The target is a lipocalin-like domain-containing protein from Chitinophagaceae, and the binder is a nanobody.

Target sequence: MKNILLFGFFFCTLAGCKKIIESTQENLVVKAMTDGQWKVTRFKRDTADVTANFAPYLFQFRTDNTVEALNNNAVESKGSWAADAAARTIVSSFNNNAALTLQLLNGTWTITNNSWTFVEAIQTVNGEVRTLRLDK

Starting nanobody: QVQLVESGGGLVQAGGSLRLSCGASGTNDIIDVMGWYRQASGKQRELVASILSVGFTRYADSVKGRFTISRDNAKNTVYLQMNSLKPEDTAVYYCKAILIERRSGDEYWGQGTQVTVSS

The two are predicted to dock like this:
């Protein structure tokens, strides 16, 4: 069995334990995302595979809720991000001055599978299903 | 160029509430990340809560369930509702803002507002 989801759960029947578990899971998500740099290894728009458009990019997430898109090891654009471990979501936002490829990452992504070293996610934008995989 | 002004601090008894406000001036752009940090005497500054322009929030474990961060994007103002205050919440509270341009994120800090919670 491969790795259990990074947004995994620890069951606790007490209300106080639920608060502690959610906080611990969120801290682990932030630690995993901010440790190292990520590459887009799959991006589909419905059935169209546009992964190659992301080839020059690495992504550095930071604990101050910023994310940098690096193009050939130089910062091209900066955006904002957040994770919600309980909802199993990650949001990102690159502004309208960023390259259109980077703007494809905008919005709220639902995590469908993950480990310490990869994330798979999905969202629907105006009826278009987008699927994403990030790897370290 | 961006200036942050905090307000709403003061002295309150344990179990009480305070509402902090921080207004940003010097820009017409919506600030990408706003938040509150606090520093108790003799301790390091720590995150209390942050909020993105798109509404997502983050909280320190010690304040979850008691504090609520919110913002008004039109006014570039961030709020912190602090309920069920404890003596451990006594600190100087600082507003922080990050304004993201294409390649940079400029950080701005307020001067701080004292919150004192008596037992």

Residues are numbered sequentially along each chain, not by an antibody scheme. Every structure and binding outcome here comes from computation, not from measurement.

The site is mostly a face of β-strands, with a helix to one side. The nanobody's CDR3 lies along target residues V75 to S80 and reaches D64 and T66. CDR2 covers target N65, S80 to A82 and V91, and meets the helix at V30, while CDR1 also touches N65. Framework residues D61 and K64 hydrogen-bond to target S23, and K64 forms a salt bridge with target E26. The starting nanobody is the first working design.

## Design 1: I100→N and R103→Y

Both swaps are in CDR3. Binder I100 rests on target K78, G79 and S80, while R103 lies against V75 and E76 and hydrogen-bonds to the V75 backbone. The design is a far poorer predicted binder, with no reliable placement on the target. Asparagine makes a hydrophobic contact polar and tyrosine removes a positive charge near E76, so either could be responsible.

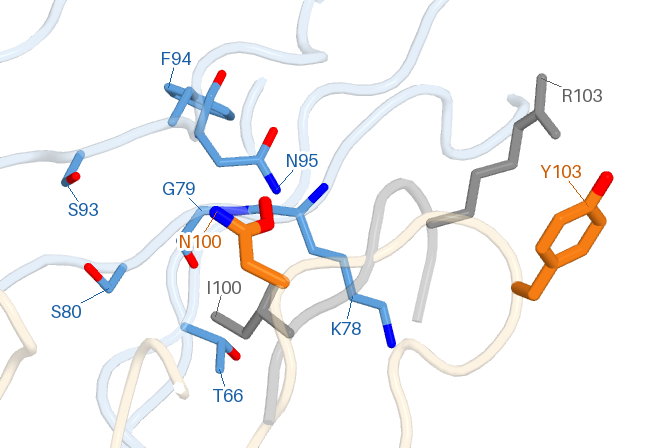
I100→N and R103→Y near target K78, G79 and S80, with old side chains gray, new ones orange and target residues blue. Throughout, dashed lines are the polar contacts of just the one model drawn; the description keeps to bonds found in a majority of the models.

## Design 2: F56→I

In CDR2, F56 sits against target A82 and V91. With isoleucine there, the design comes out behind in the prediction, and its position on the target is uncertain. The side chain is still hydrophobic, but one that branches right beside the backbone may fit this small nonpolar patch less well.

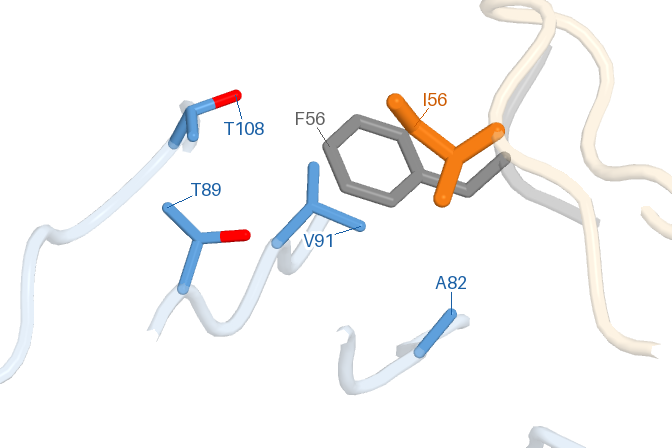
F56→I with target A82, T89, V91 and T108.

## Design 3: L52→I and I100→T

CDR2's L52 touches target N65, S80, W81 and A82, and I100 covers K78 to S80. Together the swaps come out far behind in the prediction, which finds no convincing complex. One moves a branch point, and the other makes a side chain smaller and more polar. This design cannot separate their effects.

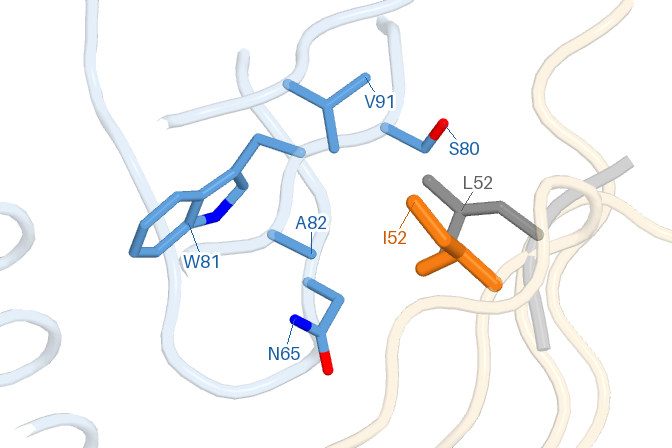
L52→I with target N65, S80, W81 and A82.

## Design 4: I98→Y

Binder I98, in CDR3, leans on target D64 and T66. Tyrosine makes this a much poorer predicted binder, and the model cannot dock it with confidence. A plausible reason is that the long, rigid ring does not fit the space isoleucine occupies.

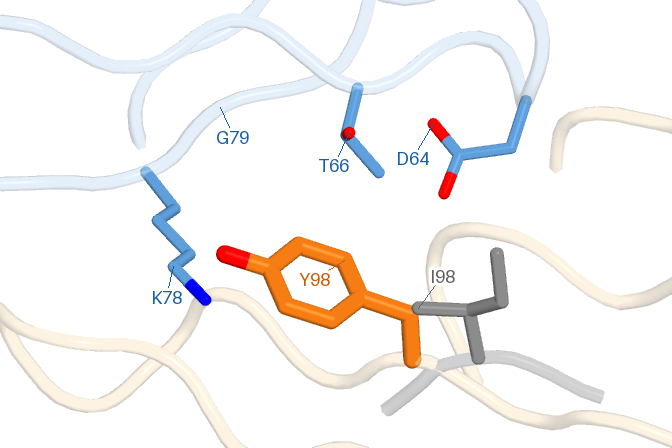
I98→Y with target D64, T66, K78 and G79.

## Design 5: S104→P

S104 in CDR3 only grazes target K78. The proline design falls far behind in the prediction and has no dependable binding mode. So faint a contact does not explain the loss. Proline restricts the backbone and removes its amide hydrogen, which may upset the shape of the loop.

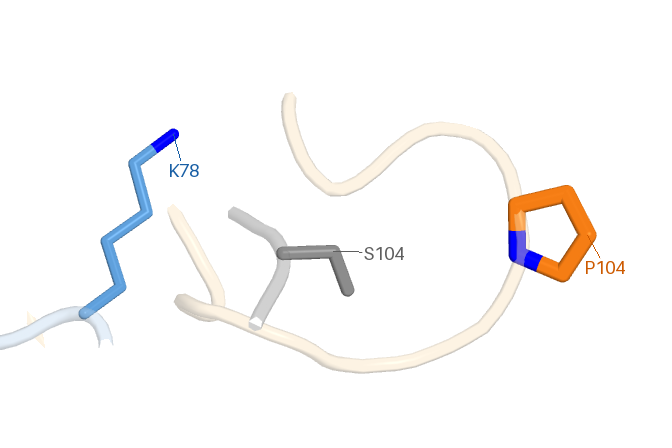
S104→P laid onto the working design's pose, beside target K78.

## Design 6: I100→S

This swap changes only I100, the residue lying over target K78, G79 and S80. The result is a far poorer predicted binder whose placement is unresolved. Because G79 has no side chain, the strand there probably offers a shallow hollow that isoleucine fills and a small, polar serine does not.

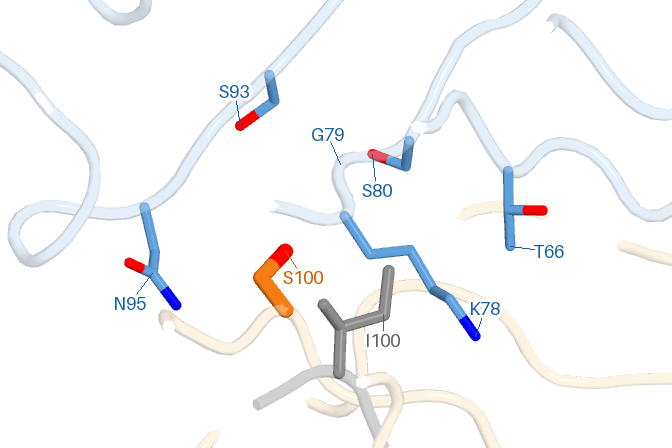
I100→S with target T66, K78, G79 and S80.

## Design 7: V33→K and G105→D

V33 in CDR1 touches target N65, and G105 in CDR3 just brushes K78. The prediction puts this pair far behind, without a trustworthy complex. Lysine may be too long and charged for the space by N65, or aspartate may be unwelcome on the side of CDR3 near target D64. Neither can be singled out.

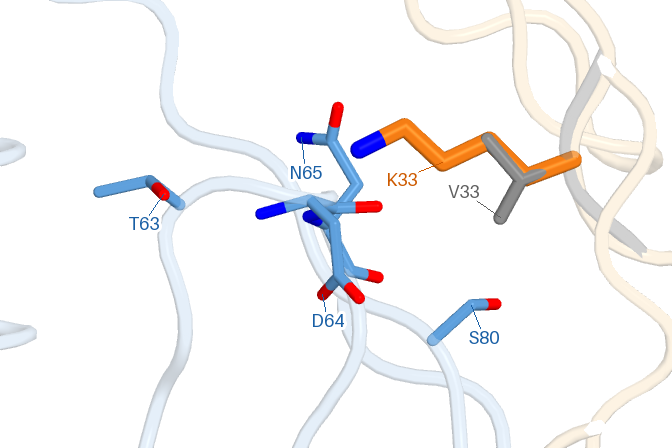
V33→K laid onto the working design's pose, near target T63, D64, N65 and S80.

## Design 8: V54→D and I100→D

CDR2's V54 makes only glancing contact with target V91 and S93, while I100 lies on K78 to S80. With aspartate at both, the design is a much poorer predicted binder, and no clear docking emerges. Burying a charge at position 100 is probably costly even with target K78 nearby, though V54→D may contribute.

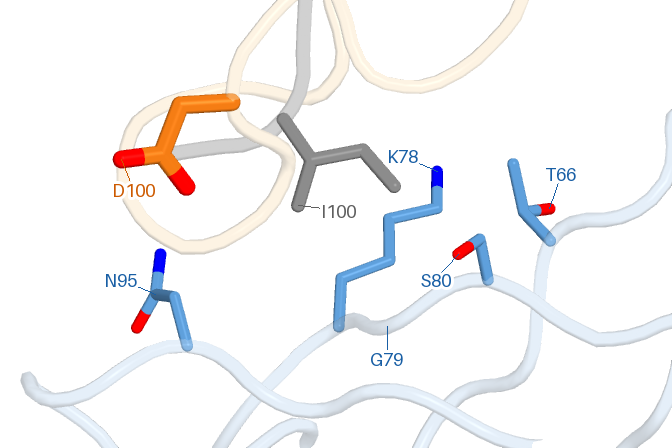
I100→D laid onto the working design's pose, near target K78, G79 and S80.

## Design 9: R102→T and S104→Q

Binder R102 forms a backbone-to-backbone hydrogen bond with target K78, which S104 touches lightly. This design comes out far behind in the prediction, and its binding mode is undetermined. Both new residues could in principle keep their backbone bonding, so the contacts leave the loss unexplained and the blame unassigned.

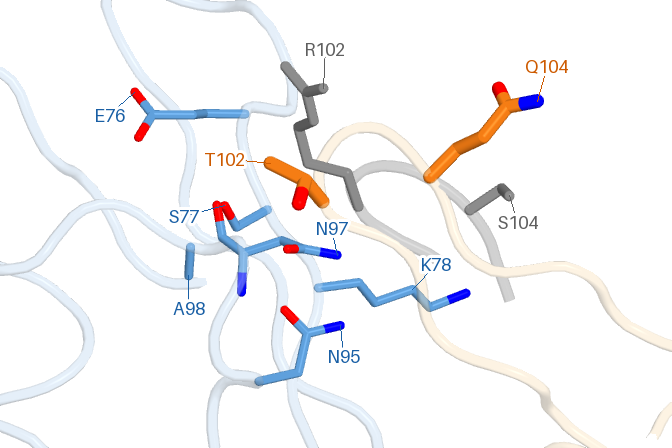
R102→T and S104→Q with target E76, S77, K78, N97 and A98.

## Design 10: R102→L

Here R102, which holds target K78 through its backbone, is swapped alone. The design is a better predicted binder. L102 keeps the backbone hydrogen bond and now also nestles against N97 and A98 in a target loop. A compact hydrophobic side chain seems to settle on that loop better than a long, charged one. R102→L is carried into the working design.

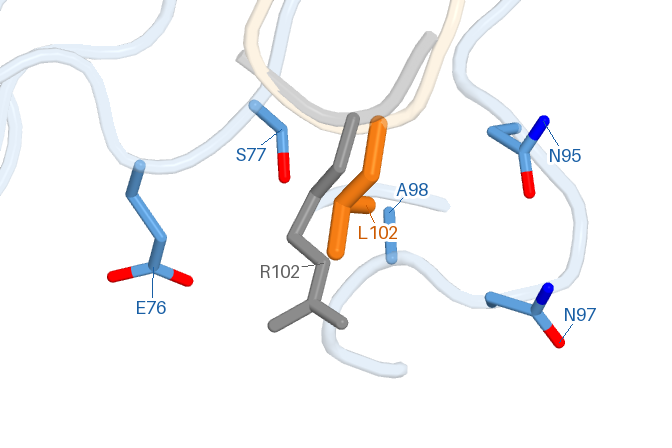
R102→L with target S77, N95, N97 and A98.

## Design 11: I100→T

With L102 in place, the next swap returns to I100 and its contact with target K78 to S80. Threonine leaves the design far behind in the prediction, with no credible placement. It branches as isoleucine does, so branching is evidently not enough, and nonpolar bulk is the likely requirement. This swap alone could account for design 3.

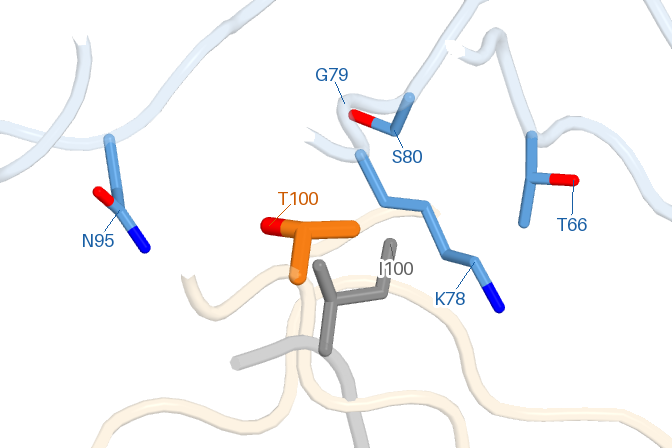
I100→T with target T66, K78, G79 and S80.

## Design 12: G105→S

Binder G105 has no side chain and scarcely meets target K78. The serine version comes out ahead in the prediction. S105 lies against K78 and hydrogen-bonds to it, so the gain probably comes from a second hold on the residue already bound by the backbone of L102. Replacing glycine may also steady the loop. G105→S joins the working design.

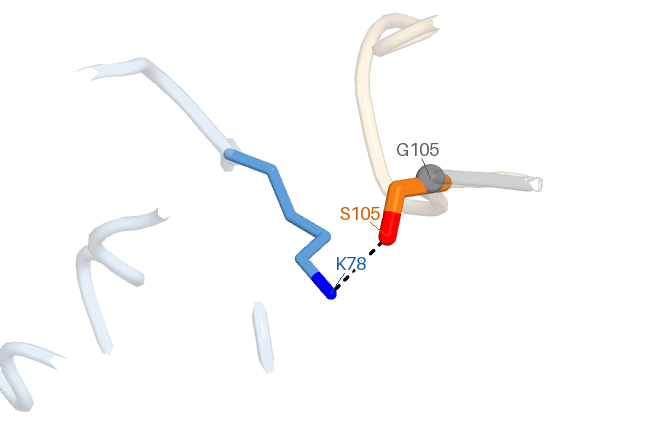
G105→S beside target K78.

## Design 13: L52→I and V54→Q

In CDR2, L52 contacts target N65 and S80 to A82, and V54 skims V91. The pair gives a better predicted binder. I52 keeps N65 and A82 but leaves S80 and W81, while Q54 hydrogen-bonds to target S93. Nearby, binder F56 trades contact with T108 for D84. The new hydrogen bond is a plausible source of the gain, but neither swap is tested alone. Both enter the working design.

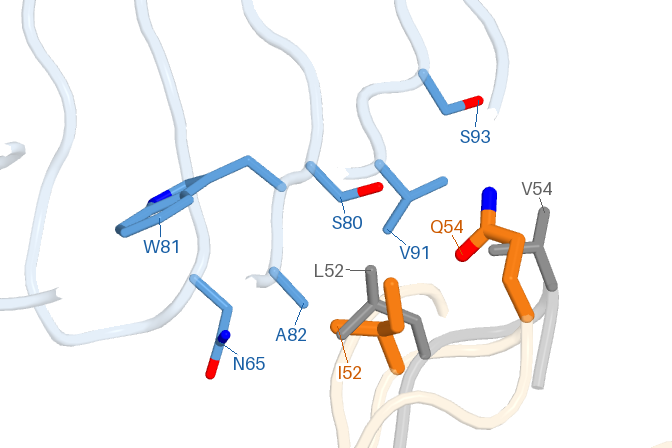
L52→I and V54→Q with target N65, A82, V91 and S93.

## Design 14: F56→L

F56 now rests on target A82, D84 and V91. With leucine, the design comes out about level in the prediction. L56 touches A82, A83 and V91. Binder I52 picks up W81 and V91, Q54 also reaches V91, and D61 loses its hydrogen bond to target S23. The patch apparently does not require a ring. Leucine may suit it better than isoleucine because it branches farther out, although design 2 had different neighbors. The working design keeps F56.

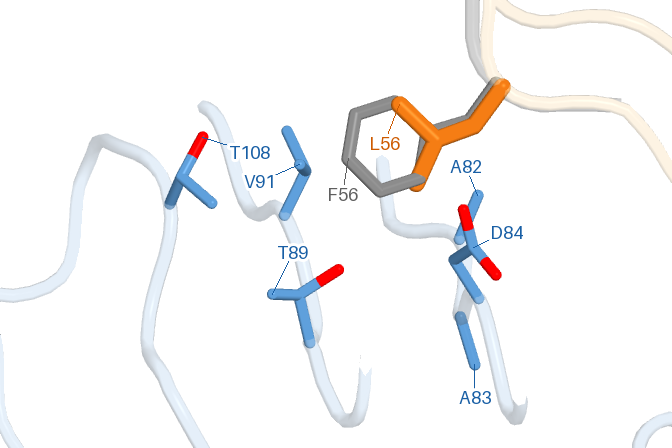
F56→L with target A82, A83, D84 and V91.

## Design 15: V33→I

Binder V33 touches target N65. Lengthening it to isoleucine gives neither a better nor a poorer predicted binder. I33 keeps N65 and extends to T66 and S80, but binder I100 loses a contact it has with T66 in the working design. The extra carbon seems to redistribute the packing more than add to it. V33 stays.

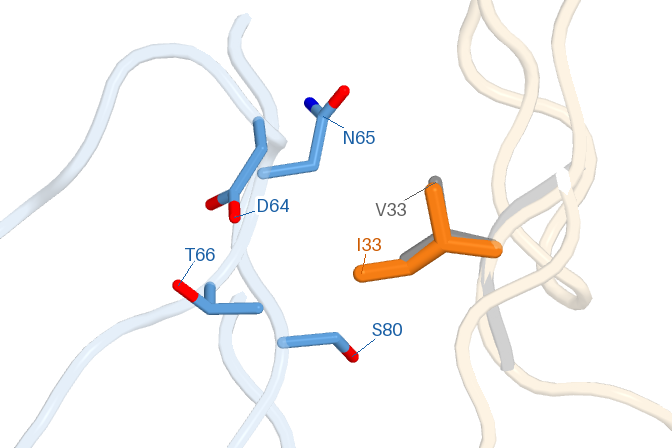
V33→I with target N65, T66 and S80.

## Design 16: S105→K

S105 sits against target K78 and hydrogen-bonds to it. The prediction places the lysine design roughly even with the working design. K105 forms a salt bridge with target D64, hydrogen-bonds to T66 and touches both T66 and K78. The hydrogen bond to K78 is gone, however, as is the salt bridge between binder K64 and target E26. Gains and losses may cancel, and S105 is retained.

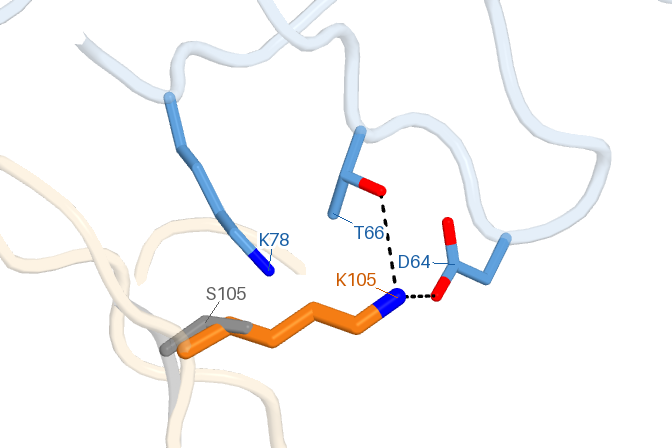
S105→K with target D64, T66 and K78.

## Design 17: L102→P

L102 bonds to the backbone of target K78 and lies on N97 and A98. Proline turns the design into a far poorer predicted binder. A backbone hydrogen bond to K78 survives, but the contacts with N97 and A98 disappear, and binder I100 loses T66. Proline's ring probably cannot reach the target loop and may strain CDR3. The working design keeps L102.

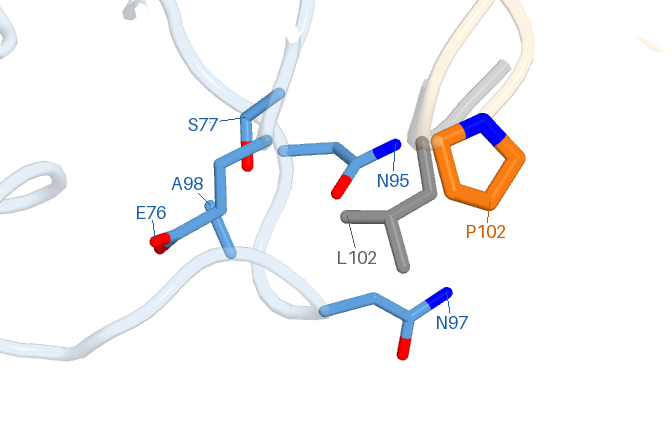
L102→P with target S77, N95, N97 and A98.

## What this target wants

The best design overall is design 13, carrying L52→I, V54→Q, R102→L and G105→S. It is a far better predicted binder than the start, and its interface is modelled with confidence.

Final nanobody: QVQLVESGGGLVQAGGSLRLSCGASGTNDIIDVMGWYRQASGKQRELVASIISQGFTRYADSVKGRFTISRDNAKNTVYLQMNSLKPEDTAVYYCKAILIELRSSDEYWGQGTQVTVSS

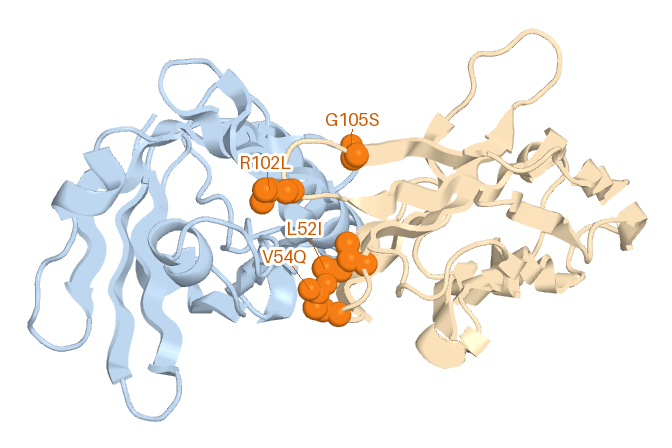
The final complex, with the target pale blue, the binder pale orange and the side chains that differ from the start as orange spheres.

The predictions favor a CDR3 fitted closely to the target strand around K78. Binder position 100 needs nonpolar bulk over K78 to S80, and every design that replaces its isoleucine with a polar or charged residue falls far behind. Isoleucine at 98 is preferred to tyrosine against D64 and T66. Position 102 does best with leucine, which pairs the backbone bond to K78 with contact on N97 and A98. Position 105 favors a hydrogen-bonding side chain, either serine facing K78 or lysine facing D64 and T66.

In CDR2, the predictions favor phenylalanine or leucine at 56 over target A82 and V91, and the combination of I52 with a Q54 that reaches S93. Valine and isoleucine serve about equally at CDR1 position 33, beside N65. The final model also has binder S50 bonding to target N65, and R58, D61 and K64 holding the helix, though no swap tests these.

The swaps to avoid, by these predictions, are proline at 102 or 104, a polar residue at 100, tyrosine at 98 and isoleucine at 56. New contacts improve predicted binding most plausibly when the existing ones survive, since designs that merely exchange contacts tend to come out level.